Point mutations in a minibinder against a clostridial bS18 acetyltransferase

The target was [ribosomal protein bS18]-alanine N-acetyltransferase from Clostridia.

Target sequence: MNRLEIRELQESDLEEVSKIEAEAFPSPWSNKTFLKELNNPFALYLVGGLEDEIVVYIGCWLLDEQIHITTLATKMEYRKNGLATEILHNLLARAKEMGKEKASLEVRISNKKAQQMYIKEGFFKIAKKRSYYKDNGEDAIVMWKQL

Starting minibinder: SLKYMLQVIAKVMRKFDNDDAYYLQKFAGVEAEDWKKMSPEENEKTLNIVFTGMVKEQVKKDGGTVTDKELEQMVDQLTSMKMILAEHVR

Predicted complex (target, then binder):
């Protein structure tokens, strides 16, 4: 398999990222939302490419001594190839280099695959936020990892 | 300063994310169940009220001061970040 090329998200990437976003989520972020995140001083967003094709992206907010992961998605054709894990590892390594001590995220209580992946990567469940997701009233699981 | 403003924003966002029901009630008198039923416009107005209160409380706790313009900038940033998550469920 070709090596994943990981770099910071740029505005020119948004067409490709928006296509992945639309297939991955029932309520996808708009280009306007991604543009806001590109101008957000707390945001760090990364894309992963294979042979000039963007196939995975991850984002977070840099908040004091921790990061808060806001999104992670892999292009449908490339799922189950470890790309999400690879870009997550890259983000967490960058966070540790910046002196960050913790990573946090929310995940749907029904999304057992994502929960299992995060547990395997050293996250643990710390809390539940009731009715967090407005589309169906689903609870969120809050997960943390020590960096 | 910019560094201090960023520190306040980070602390306030962490506190709100950890206990949003408490801060919604404390600063806006809004119950968590009612918050979930609000329109995006109502959510945004409520967040502006809550984050204004939280930023003022944090600055006072720190023994610091901020101008009205700095306060508005911090509240706008906090509200924009939270509205992104509230509007686009992940």
């Amino acid at each position: 398999m070709n090596r994943l090329e990981i770099r910071e998200l740029q505005e020119s990437d948004l067409e490709e990222v928006s296509k992945i976003e639309a297939e991955a989520f029932p309520s996808p972020w708009s280009n306007k939302t991604f543009l806001k995140e590109l101008n957000n001083p707390f945001a760090l967003y990364l894309v992963g490419g294979l042979e000039d094709e963007i196939v995975v992206y991850i984002g977070c907010w840099l908040l004091d001594e921790q990061i808060h992961i806001t999104t992670l998605a892999t292009k449908m054709e490339y799922r189950k190839n470890g790309l999400a894990t690879e870009i997550l590892h890259n983000l967490l390594a960058r966070a540790k280099e910046m002196g960050k001590e913790k990573a946090s995220l929310e995940v749907r209580i029904s999304n057992k695959k994502a929960q299992q992946m995060y547990i395997k990567e050293g996250f643990f469940k710390i809390a539940k936020k009731r009715s967090y997701y407005k589309d169906n009233g689903e609870d969120a699981i809050v997960m943390w990892k020590q960096l | 300063s910019l560094k201090y403003m960023l520190q306040v924003i980070a602390k306030v966002m962490r506190k709100f994310d950890n206990d949003d029901a408490y801060y919604l009630q404390k600063f806006a008198g809004v119950e968590a169940e009612d918050w979930k039923k609000m329109s995006p416009e109502e959510n945004e107005k409520t967040l502006n009220i809550v984050f204004t209160g939280m930023v003022k409380e944090q600055v006072k706790k720190d023994g610091g001061t901020v101008t009205d313009k700095e306060l508005e900038q911090m509240v706008d940033q906090l509200t924009s970040m939270k509205m992104i998550l509230a509007e686009h469920v992940r």

All structures and outcomes described here were computed, and none was confirmed by experiment.

The starting design served as the template, the best design so far, on which each variant was built and against which it was judged. Val89Gln changed a loop residue that only grazed the target's Ser27, Arg108 and Asp135. It was predicted to be neutral. The glutamine rested against target Tyr133, and other contacts came and went without net benefit.

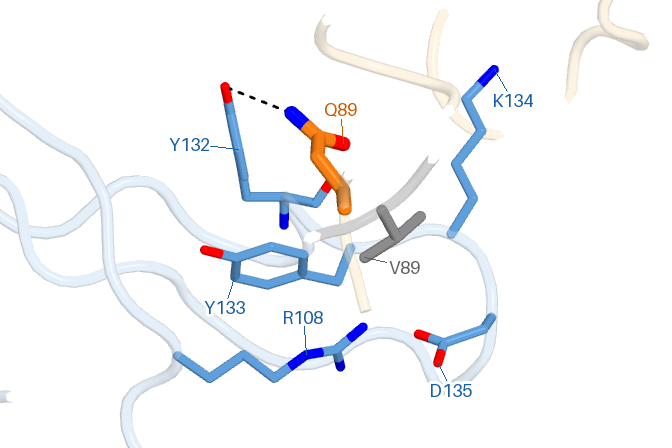
Val89Gln near target Arg108, Tyr133 and Asp135, with the old side chain gray, the new one orange and target residues blue. These views use one predicted model apiece and draw its polar contacts as dashes; some don't hold up in repeat predictions, and the text doesn't count them.

Glu33Ser shortened a helix 3 residue that had no consistent partner on the target. The calculation showed no real preference between the two. Serine found no partner either, suggesting that this position contributed little in this template.

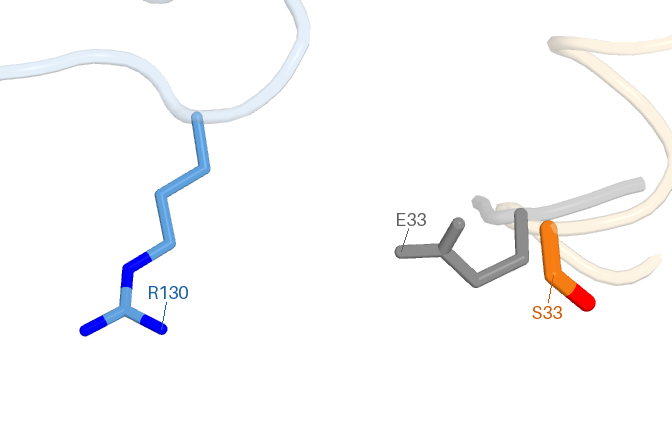
Glu33Ser and the target's Arg130.

In helix 1, Leu6Val trimmed a side chain that lay against target Phe42. The variant matched the template in silico. Valine still reached the ring, so a smaller hydrophobic residue apparently sufficed.

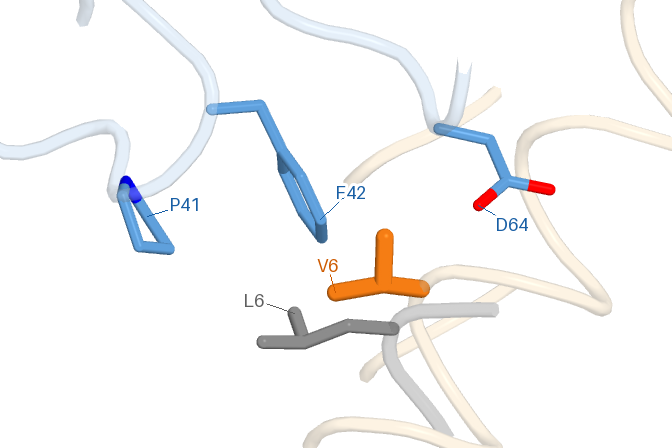
Leu6Val beside target Pro41, Phe42 and Asp64.

Met81Tyr put an aromatic ring into helix 5, where methionine touched the target's Phe42 and Trp61. Affinity was expected to stay about the same. Tyrosine kept only the Trp61 contact, and the binder shifted, bringing its Leu2 and Met5 onto target Phe42 and its Leu6 onto target Leu63. These gains may have offset the loss.

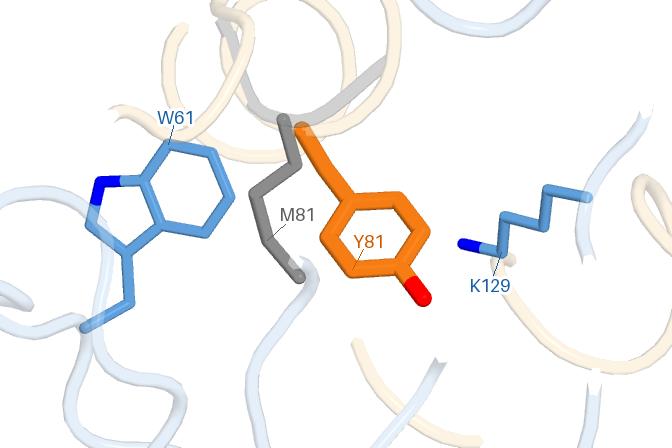
Met81Tyr with target Trp61 and Lys129, the old binder overlaid on the new pose.

Ile9Trp enlarged another helix 1 residue in contact with target Phe42. This mutation was predicted to be deleterious and was dropped. No reliable binding arrangement emerged, so there were no new contacts to interpret. One possibility is that the indole was too bulky for the space beside Phe42.

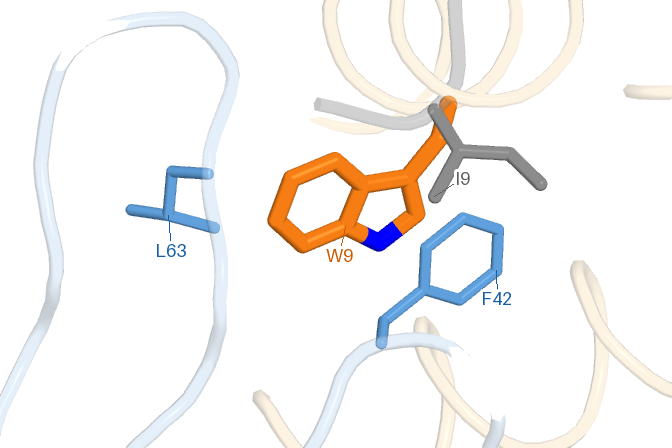
Ile9Trp with the target's Phe42 and Leu63.

Ile9Val shortened the same Phe42-facing isoleucine by one carbon. It was neither favored nor disfavored by the calculation. Valine held the contact, and binder Arg14 gained a salt bridge to target Asp64. Position 9 seemed to tolerate a little less bulk more readily than much more.

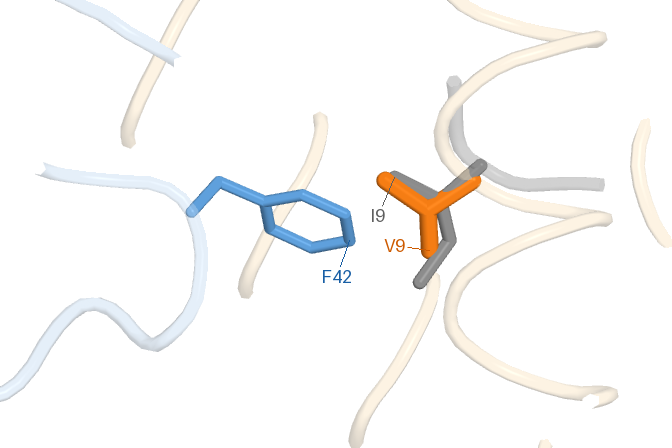
Ile9Val next to target Phe42.

Val89Met lengthened the loop valine that skimmed target Ser27, Arg108 and Asp135. The predicted effect was neutral. Methionine only brushed the target's Arg108 and Tyr133, probably burying too little surface to matter.

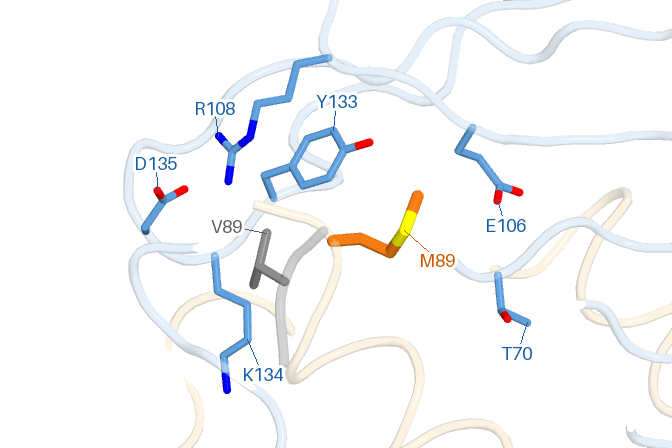
Val89Met among target residues including Glu106, Arg108 and Tyr133.

Met81Leu placed a branched side chain where methionine met target Phe42 and Trp61. In silico, it performed on a par with the template. As with tyrosine, only the Trp61 contact survived, and the binder moved so that helix 1 made the same new contacts, perhaps compensating again. Binder Ile84 also lost touch with target Thr33 and Glu37.

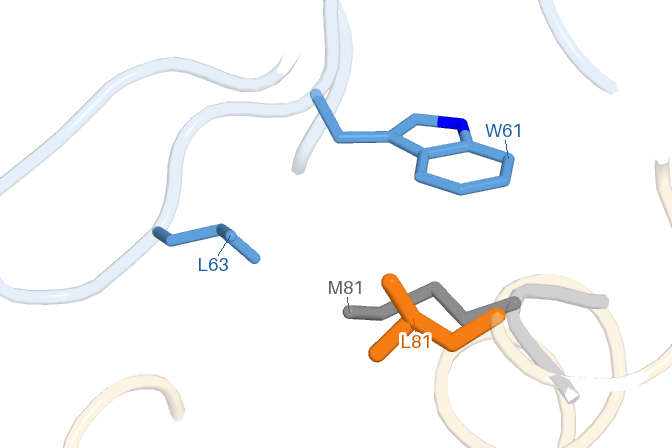
Met81Leu with target Trp61 and Leu63, the old binder overlaid on the new pose.

Glu33Gln removed the charge from the binder's unpartnered glutamate while preserving its size. No appreciable change in affinity was expected. Glutamine made no lasting target contact. Elsewhere, binder Leu6 reached target Pro41 and binder Arg14 paired with target Asp64, apparently to little effect.

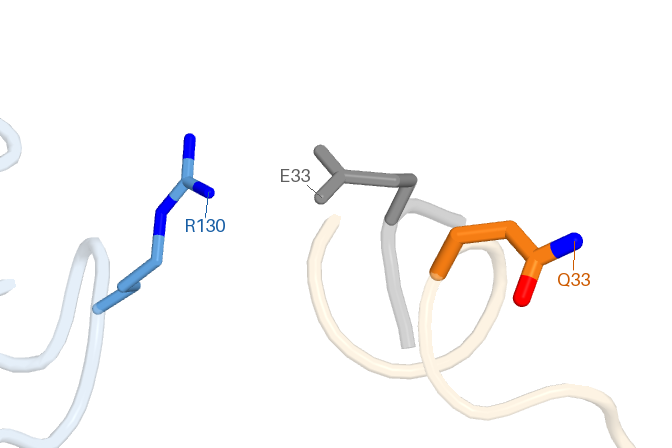
Glu33Gln shown with target Arg130.

Glu33Lys reversed the charge of that same glutamate. This too was predicted to be neutral. Lysine stayed unengaged, although binder Val89 settled against target Arg108. With serine, glutamine and lysine all tolerated, charge at this position seemed unimportant in this template.

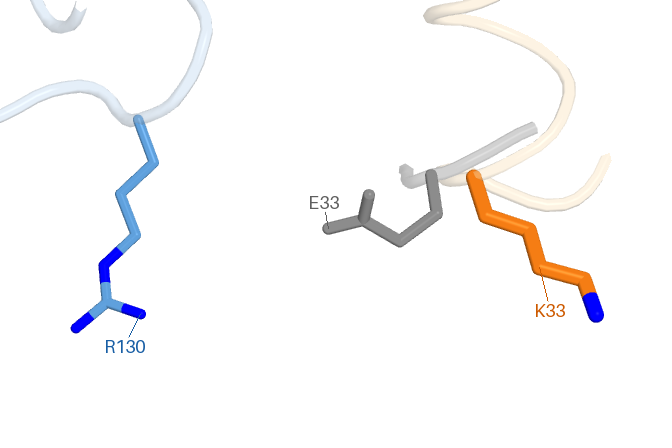
Glu33Lys shown with target Arg130.

Ser80Asp added a negative charge to helix 5, where serine made glancing contact with the target's Lys36. The calculation rated it about level with the template, which was still the starting design. Aspartate did form a salt bridge with that lysine, but such pairs often repay little more than the cost of displacing water from their charges.

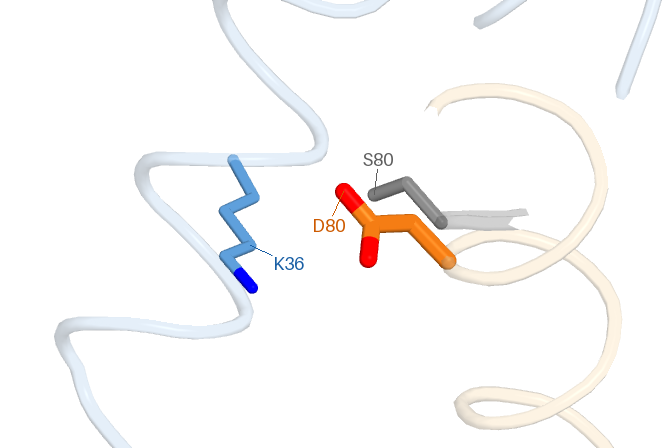
Ser80Asp and the target's Lys36.

Asp17Ile exchanged an acid for a hydrophobic residue in helix 1, at a position that hydrogen-bonded through the backbone to target Lys129. The variant outperformed the template in silico by a wide margin and replaced it. Isoleucine preserved the hydrogen bond and nestled against target Leu63 and His68. Binder Met13 now met target Trp61 and Leu63, while target Phe42 gained binder Ala10 and lost binder Gln77. The likely explanation is that a nonpolar side chain suited this strand surface far better than a carboxylate, helping more of helix 1 to seat against it.

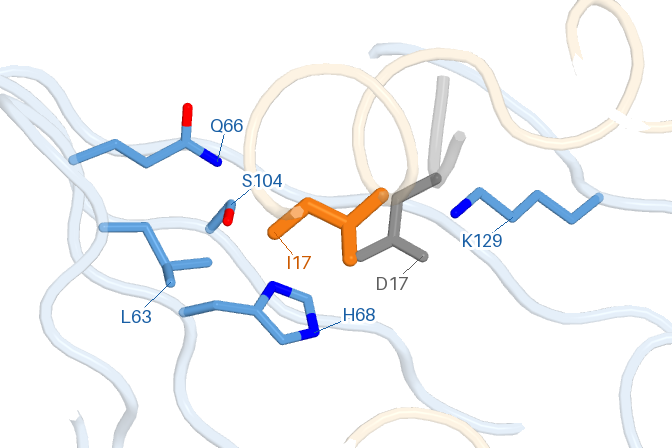
Asp17Ile with target residues including Leu63, His68 and Lys129.

On the Ile17 template, Glu87Met altered a helix 5 residue that lightly touched target Ser27, Trp29 and Thr33. It was predicted to make little difference and was not kept. Methionine formed no persistent contact, so its hydrophobic surface presumably went unused.

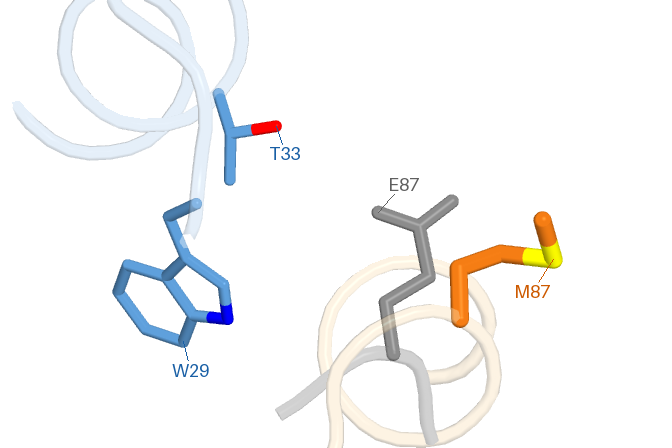
Glu87Met near target Trp29 and Thr33.

Lys36Tyr replaced the binder's helix 3 lysine that lay against target Ser131 and Gly137. It was expected to enhance affinity and joined Ile17 in the template. Tyrosine contacted target Ser131 and Tyr132 and made a backbone hydrogen bond with target Lys134. The rigid ring may have fitted this loop better than a flexible chain, and removing a positive charge near several basic target residues could also have helped.

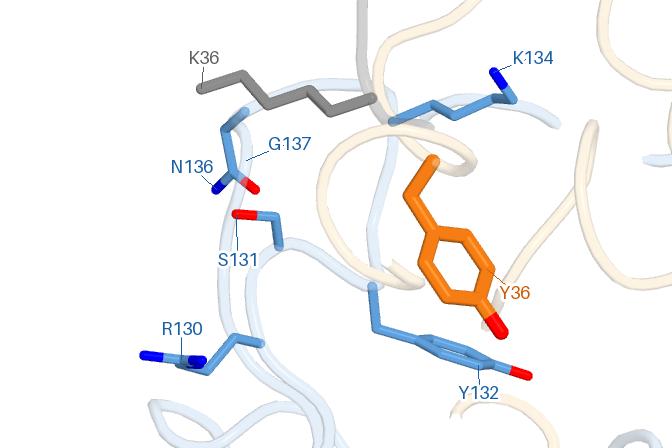
Lys36Tyr with target residues including Ser131, Tyr132, Lys134 and Gly137.

Ala86Leu added bulk to helix 5 at an alanine that scarcely reached target Lys134. The calculation favored neither version, so alanine stayed. Leucine was just as peripheral. Binder Tyr36, Lys37 and Lys82 gained contacts with target Lys129, Ser131 and Tyr132, respectively, but Lys129 lost its hydrogen bond with binder Ile17 and its packing with binder Asp20. The changes plausibly cancelled out.

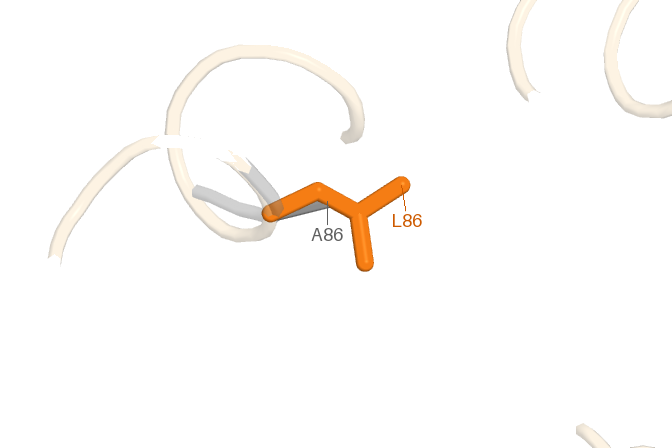
Ala86Leu, with no target residue near enough to be drawn.

Asp20Gln neutralized a helix 2 aspartate that both rested against target Lys129 and formed a salt bridge with it. The variant was disfavored by the calculation, and aspartate was retained. Glutamine hardly reached the lysine, which suggests that this charge pair helped hold the interface together.

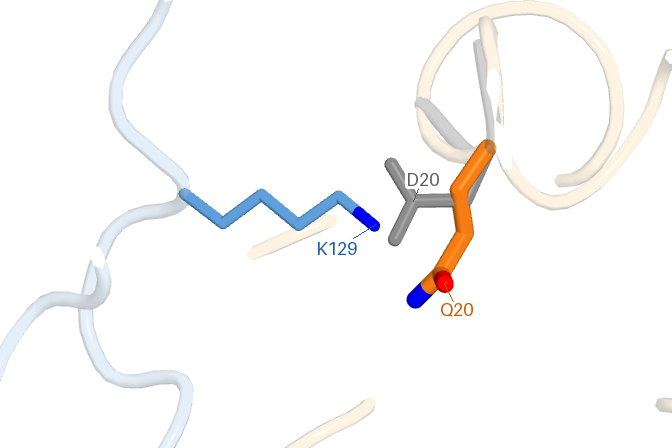
Asp20Gln beside target Lys129.

The best design overall was Asp17Ile/Lys36Tyr, which far outperformed the start in silico and had a confidently predicted interface.

Final sequence: SLKYMLQVIAKVMRKFINDDAYYLQKFAGVEAEDWYKMSPEENEKTLNIVFTGMVKEQVKKDGGTVTDKELEQMVDQLTSMKMILAEHVR

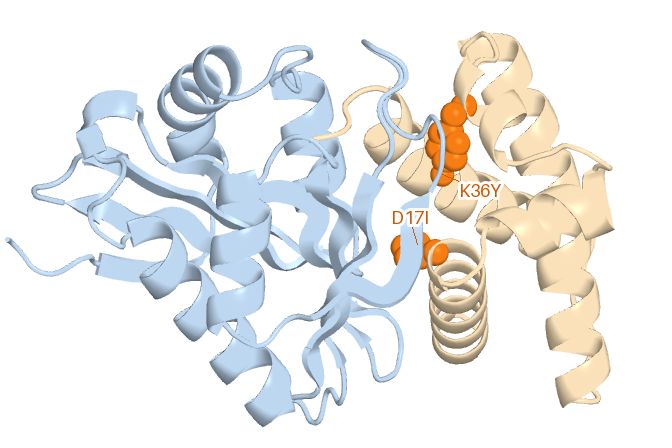
The whole final complex, with the target pale blue, the binder pale orange and the Asp17Ile/Lys36Tyr side chains as orange spheres.

For this target, the predictions favored broad hydrophobic coverage supported by polar contacts. Binder Leu6, Ile9, Ala10, Met13, Met81 and Leu85 covered the patch formed by target Phe42, Trp61 and Leu63, while binder Ile84 and His88 lay against target Trp29. Binder Arg14 paired with target Asp64 and Glu65, and binder Gln77 and Arg90 hydrogen-bonded to target Asn40 and Thr71, respectively. The clearest computed preferences were for a hydrophobic isoleucine at binder position 17 against target His68, an aromatic tyrosine at 36 against target Ser131 and Tyr132, and an acidic aspartate at 20 opposite target Lys129.

The predictions argued against tryptophan at binder position 9, aspartate at 17 and trading the acid at 20 for glutamine. Valine was tolerated at 6 or 9, as was leucine or tyrosine at 81 with a shift in pose. The mutations tried at 33, 80, 86, 87 and 89 offered no predicted gain, even when they added a contact. Binder Glu33 did form a salt bridge with target Arg130 in the final model, however, so its earlier tolerance may not carry over.